Designing a nanobody against a CsbD family protein

A tryptophan near the N-terminus of the target, a CsbD family protein from Kribbella flavida, rests against two framework phenylalanines of the starting nanobody. The rest of the site is mostly helical, mixing nonpolar side chains with glutamates and arginines. All structures here, and every rise or fall in binding, are computed predictions with no measurement to confirm them.

Target sequence: MGSWGDRRKERKLIEAIEEAGSQKQKWEGAQKAAREAHGLPGRMTAIKGAADGINRAGRAEKAATKKLEKFYRKQAEKDR

Starting nanobody: QVQLVESGGGSVQAGGSLRLSCAASGVTSNVYTMGWFRQAPGKQREFVAAILLKTDSTYYADSVKGRFTITRDNAKNTMYLQMDSLKPEDTAVYYCNAREYTRSRGLYDYWGQGTQVTVSS

Structure prediction before any mutation:
């Protein structure tokens, strides 16, 4: 029996990847804006904060992607 | 809109090989997987193989592991299914599939028209 689609679970896993990617893009934008804001107080702190945000969102995206890979591997094994 | 066209089907003796192609157009970053399904007469369509486009990870039904290989050529927007050590049980219409996710539609499947594979004893 083919079961390539617990579609609700697949959708939720993809949504997690999309959310993490969106957060990463948000932090990348913040970092660019901070770098361009020469002379403003707190510029270097903002650059570092945005870099941390980029890294956290990147790790979350990678983790969510690994969960989707595991989901697909389990679904493929169910199609004996 | 994603459009998929299969080719490469045909007749072959058991133990032989075939290579299926799926020419794809309209594939965007919203497409998360592409793959192959098959349907034999009187049976439900069944999963054969898939590739996760984000990572190029591949997945195979147990019945085809070690015999079939899915690959993708991004430059040509073409996915392939190399089918080796074919058995009469592999006789079916093979369909190319793409799965798209958008916030507005959720998950959506695109299908090709199918290509016939016939494996004789």
């Amino acid at each position: 029996m083919g079961s390539w689609g617990d579609r609700r679970k697949e959708r939720k896993l993809i949504e997690a990847i999309e959310e993490a990617g969106s957060q990463k893009q948000k932090w990348e934008g913040a970092q660019k804006a901070a770098r361009e804001a020469h002379g403003l107080p707190g510029r270097m702190t903002a650059i570092k904060g945005a870099a941390d945000g980029i890294n956290r969102a990147g790790r979350a995206e990678k983790a969510a992607t690994k969960k989707l890979e595991k989901f697909y591997r389990k679904q493929a094994e169910k199609d004996r | 809109q994603v459009q998929l066209v299969e080719s490469g089907g045909g007749s072959v003796q058991a133990g032989g090989s075939l290579r299926l192609s799926c020419a794809a157009s309209g594939v965007t970053s919203n497409v998360y997987t592409m793959g192959w399904f098959r349907q034999a007469p009187g049976k439900q369509r069944e999963f054969v193989a898939a590739i996760l486009l984000k990572t190029d990870s591949t997945y195979y039904a147990d019945s085809v592991k070690g015999r079939f290989t899915i690959t993708r050529d991004n430059a040509k927007n073409t996915m392939y299914l190399q089918m080796d050590s074919l058995k009469p049980e592999d006789t079916a219409v093979y369909y190319c599939n793409a799965r798209e996710y958008t916030r507005s539609r959720g998950l959506y499947d695109y299908w090709g028209q199918g290509t016939q594979v016939t494996v004789s004893s």

Mutations are always in the binder, and each mutant is compared with the parent sequence, the best design up to that point.

1. Q: What does A50→L do in CDR2? A: Computed binding goes up. Alanine only grazes target W4, whereas leucine packs against both W4 and Y72, probably filling space beside their rings. Binder W111 also gains contact with target M1. L50 joins the parent sequence.

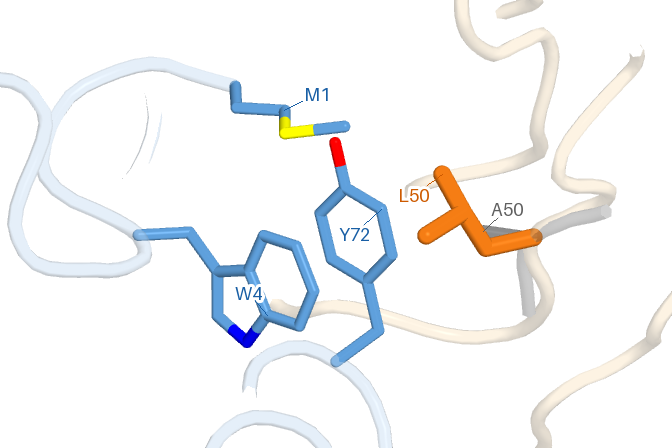
A50→L, with the old side chain in gray, the new one in orange, and target M1, W4 and Y72 in blue. Here and below, any dashes link polar atoms that lie close in one sampled model; a bond that most other predictions lack is treated as absent in the text.

2. Q: How does Y101→H in CDR3 fare? A: It underperforms badly in silico. Tyrosine lies along target R11, I14, E15 and E18 and hydrogen-bonds to E15. The mutant has no reliable modelled placement, so the smaller ring may cover too little of the helix in this background.

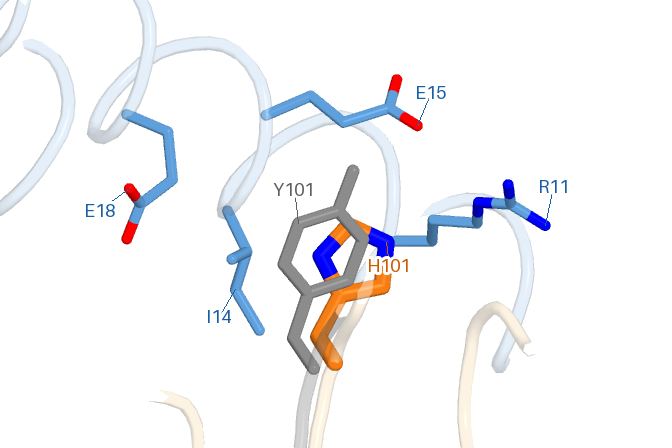
Y101→H overlaid on the parent's pose, beside target R11, I14, E15 and E18.

3. Q: What about Y101→Q? A: Computed binding drops sharply. The binder sits differently, and glutamine offers only a hydrogen bond to target R11. A flexible amide seems a poor substitute for a ring lying against target I14.

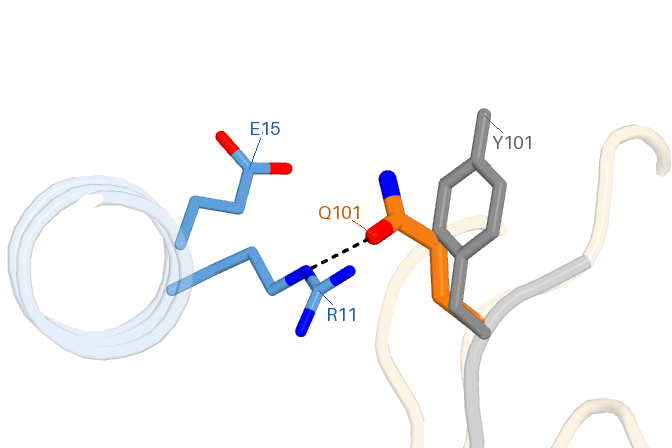
Y101→Q near target R11 and E15, with the parent overlaid on the mutant's pose.

4. Q: What follows from R99→K in CDR3? A: It is expected to reduce affinity greatly. Arginine forms a salt bridge with target E10, close to the like charge of target R7. Lysine still pairs with E10, but the binding pose changes, so keeping the charge is apparently not enough.

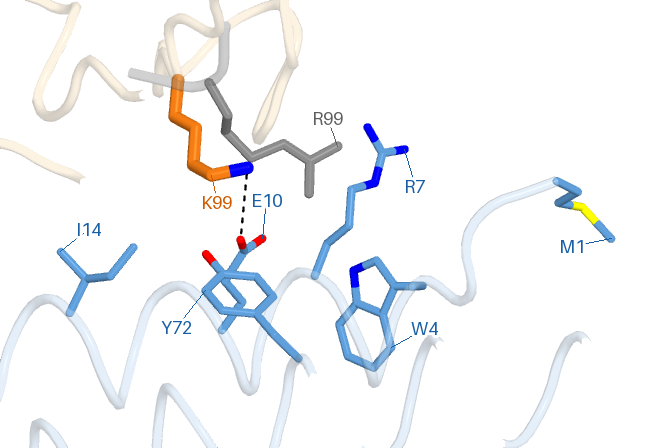
R99→K among target W4, R7, E10, I14 and Y72.

5. Q: What is the effect of Y32→G in CDR1? A: Computed binding falls steeply. Tyrosine contacts target I14 and L68 and hydrogen-bonds to E18. Glycine yields no dependable complex, plausibly because it removes a side chain spanning two helical stretches and loosens the loop.

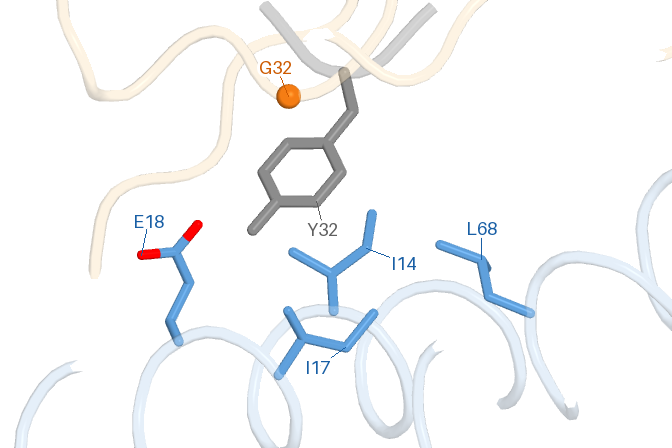
Y32→G with target I14, I17, E18 and L68.

6. Q: How does G106→S in CDR3 compare? A: The mutant strongly underperforms in silico. Glycine merely brushes target R11, so its contacts do not explain why the mutant cannot be placed with confidence. The loop may need glycine's small size or backbone freedom.

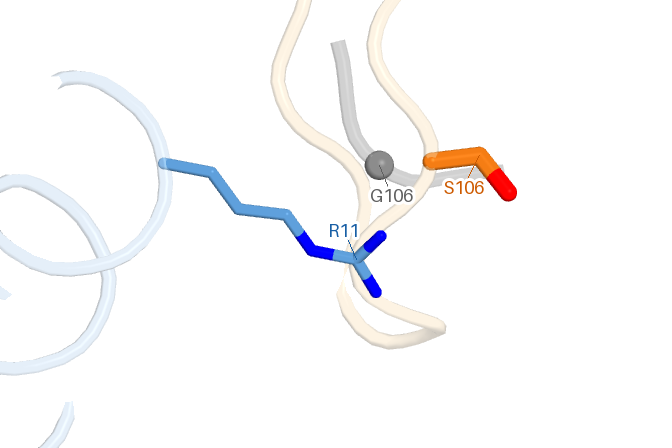
G106→S overlaid on the parent's pose, next to target R11.

7. Q: What happens with T33→S in CDR1? A: A large reduction in affinity is expected. Threonine packs against target Y72, which serine, one methyl group smaller, hardly reaches. Binder Y32 also trades its hydrogen bond with target E18 for one with E10 and picks up contact with Y72. The methyl may both supply packing and help position the loop.

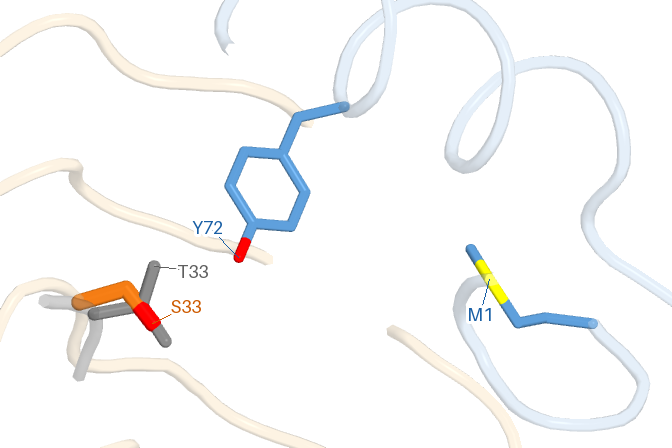
T33→S with target M1 and Y72.

8. Q: What does R99→M do? A: It outperforms the parent sequence in silico. The salt bridge to target E10 disappears, and methionine only lightly touches target R7, E10, I14 and Y72. Binder Y101 loses its contact with target R11 and its hydrogen bond to E15, while binder L107 loses a backbone hydrogen bond to target R7. Relief of repulsion from R7, or a lower cost of burying a neutral side chain, may outweigh these losses. M99 is carried forward with L50.

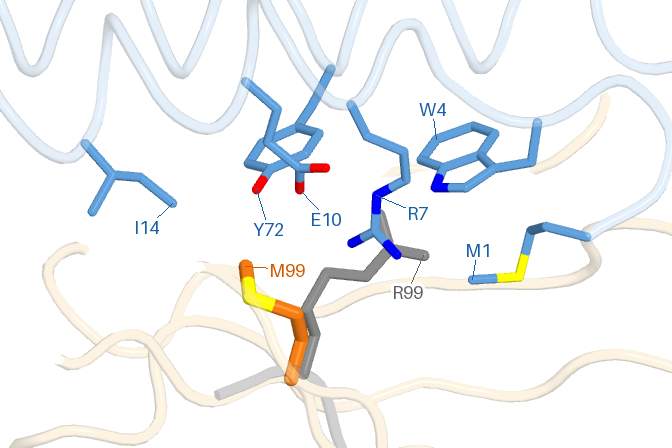
R99→M among target R7, E10, I14 and Y72.

9. Q: How does L107→I in CDR3 fare? A: Computed binding goes far down. Both isomers pack against target R7, E10 and R11, so local contacts offer no explanation. Elsewhere, binder Y32, F37 and K54 lose packing against target E18, M1 and I17 respectively, which suggests a small shift across the interface.

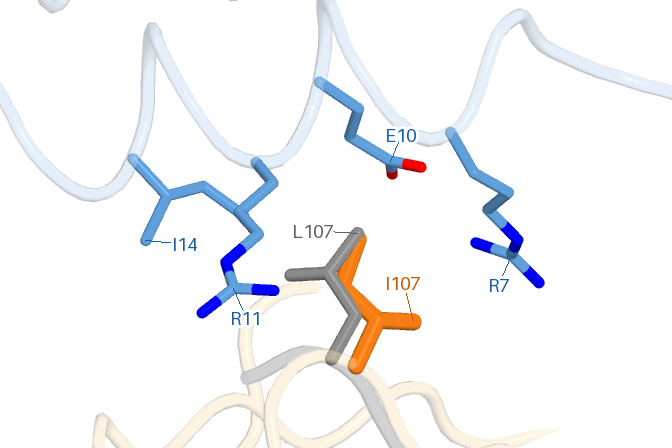
L107→I beside target R7, E10, R11 and I14.

10. Q: And L107→R? A: This is expected to reduce affinity. Arginine gains a salt bridge with target E10, but gives up leucine's packing on E10 and R11 and brings positive charge near target R7. Those costs appear to exceed the gains, which include binder T55 and S57 packing against target E69, and binder Y101 against target R11.

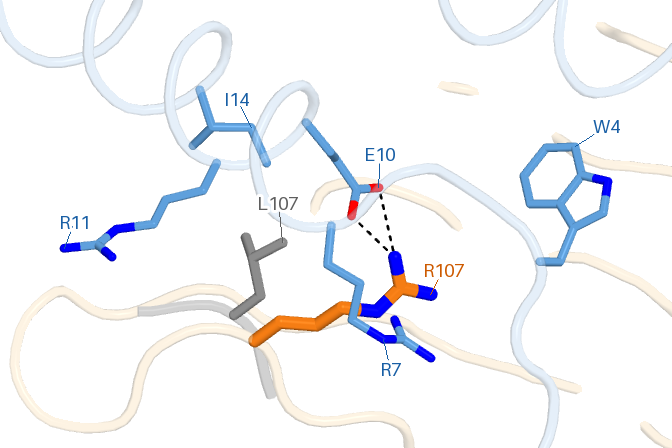
L107→R with target W4, R7, E10 and R11.

11. Q: What comes of Y101→K/R103→S/D109→W, all in CDR3? A: The mutant underperforms by a wide margin in silico. In the parent sequence, Y101 covers target I14, E15 and E18, R103 skims target E18 and S22, and D109 forms a salt bridge with target R7. No trustworthy pose emerges. Losing the ring or the salt bridge could matter, but the effects cannot be separated.

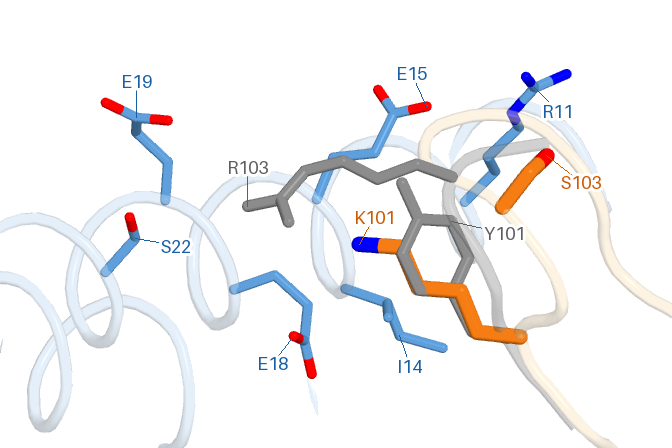
Y101→K/R103→S overlaid on the parent's pose, near target I14, E15, E18 and S22.

12. Q: What does T33→V/S57→M/G106→P do across the three CDRs? A: Computed binding declines greatly, and the mutant's placement is uncertain. Valine removes a hydroxyl beside target Y72, methionine cannot reproduce serine's hydrogen bond to target E69, and proline constrains the backbone near target R11. Any of these could contribute.

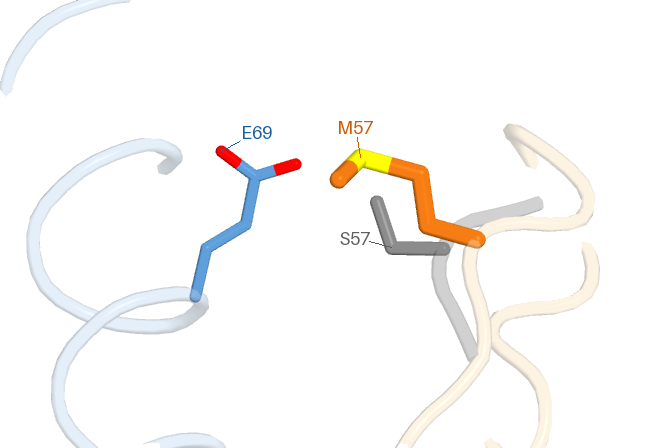
S57→M overlaid on the parent's pose, beside target E69.

13. Q: How does Y59→R/Y101→V/R103→K compare? A: It is expected to reduce affinity severely. Binder Y59, in CDR2, normally rests on target Y72 and R73, where an arginine might be repelled. Valine removes the ring over target I14, while position 103 had only faint contacts. With no convincing pose, the cause remains unresolved.

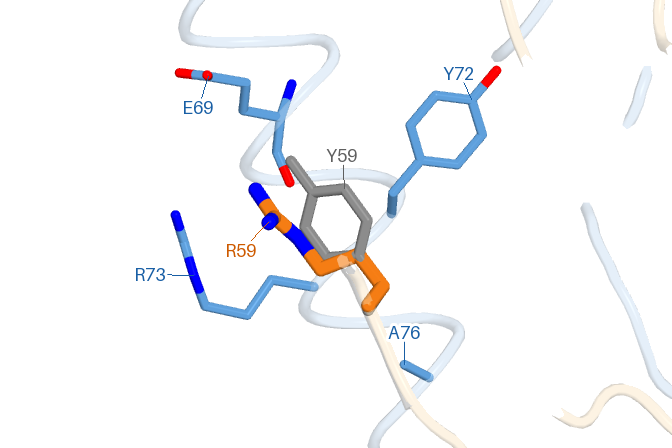
Y59→R overlaid on the parent's pose, with target E69, Y72, R73 and A76.

14. Q: What is the effect of Y32→P? A: Computed binding plunges. Tyrosine packs against target I14, E18 and L68 and hydrogen-bonds to E18, whereas the mutant finds no well-defined pose. Like glycine, proline probably lacks the reach for this patch, and it may also distort CDR1.

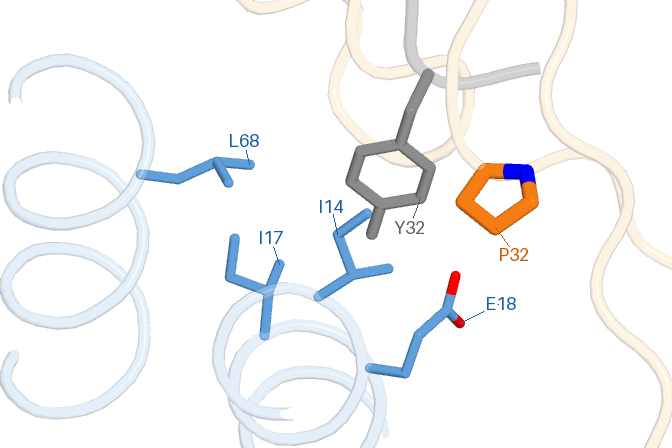
Y32→P with target I14, I17, E18 and L68.

15. Q: What happens with L50→W/Y59→D/Y101→K? A: In silico, it underperforms heavily, with no reliable complex to inspect. Tryptophan may crowd the space leucine fills by target W4 and Y72. The other mutations remove rings from target Y72 and R73 and from target I14, E15 and E18. No single mutation can be blamed.

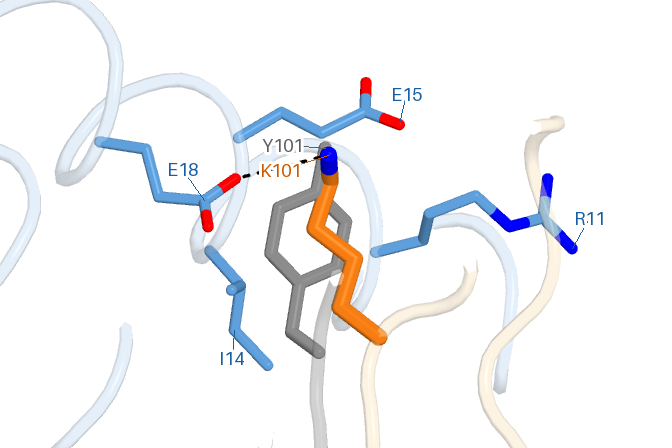
Y101→K beside target R11, I14, E15 and E18.

16. Q: What comes of Y32→W/Y101→H/L107→I? A: Computed binding goes up. Tryptophan loses tyrosine's hydrogen bond to target E18 but keeps its packing and also reaches I17. Histidine stays against target I14 and E15 and hydrogen-bonds to E15 and E18, while isoleucine retains leucine's partners. Binder K54 gains contact with target T65, and binder R103 a backbone hydrogen bond with target R11, though binder F37 and W111 leave target M1. Y101→H and L107→I each lowered computed binding sharply in earlier parents, so their effects seem to depend on context. W32 may compensate, but no mutant isolates it. All three mutations are carried forward.

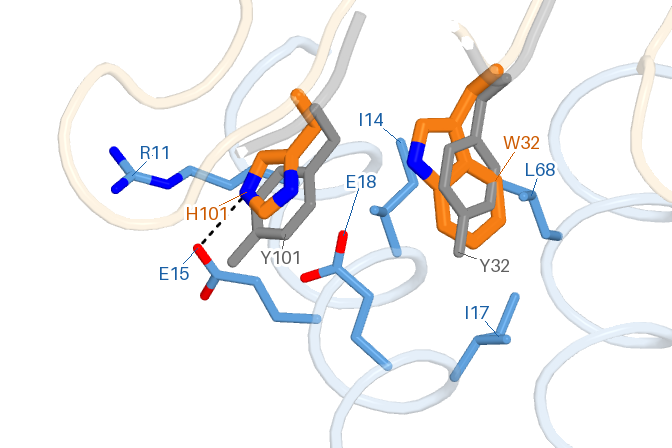
Y32→W/Y101→H with target R11, I14, E15, I17, E18 and L68.

17. Q: What does M99→K do? A: It is expected to reduce affinity markedly. Lysine keeps methionine's contact with target I14 and adds a salt bridge to E10, yet the binder adopts another pose, as it did in mutant 4. Positive charge seems ill suited here even with an acidic partner available.

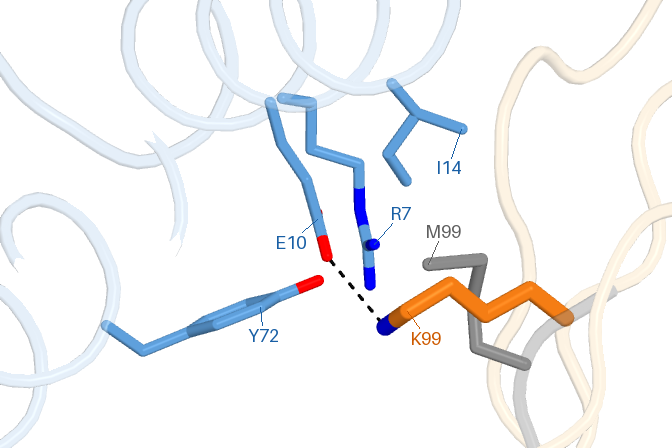
M99→K among target R7, E10, I14 and Y72.

The best design is mutant 16, which carries Y32→W/A50→L/R99→M/Y101→H/L107→I and far outperforms the starting nanobody in silico.

Final nanobody: QVQLVESGGGSVQAGGSLRLSCAASGVTSNVWTMGWFRQAPGKQREFVALILLKTDSTYYADSVKGRFTITRDNAKNTMYLQMDSLKPEDTAVYYCNAMEHTRSRGIYDYWGQGTQVTVSS

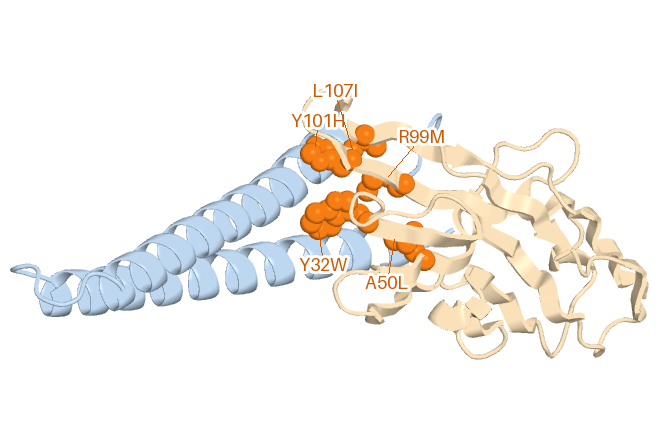
The final complex, with the target in pale blue, the binder in pale orange and side chains that differ from the start as orange spheres.

The predictions favor a binder that covers the target's nonpolar patches. Around target W4 and Y72, that means leucine at binder position 50 and threonine at 33, alongside F37, F47 and Y59. Around target I14, it means a large aromatic at 32, neutral methionine at 99 and a hydrogen-bonding ring at 101. A branched aliphatic residue at 107 lies against target R7, E10 and R11. Histidine at 101 and isoleucine at 107 are favored only in combination with each other and W32. The modelled interface also keeps polar links from binder K54 to target E61, binder T55 and S57 to target E69, and binder D109 to target R7.

The predictions disfavor removing the rings at 32 or 101, trimming T33, replacing G106, and placing positive charge at 99 or 107, even when it forms a salt bridge with target E10.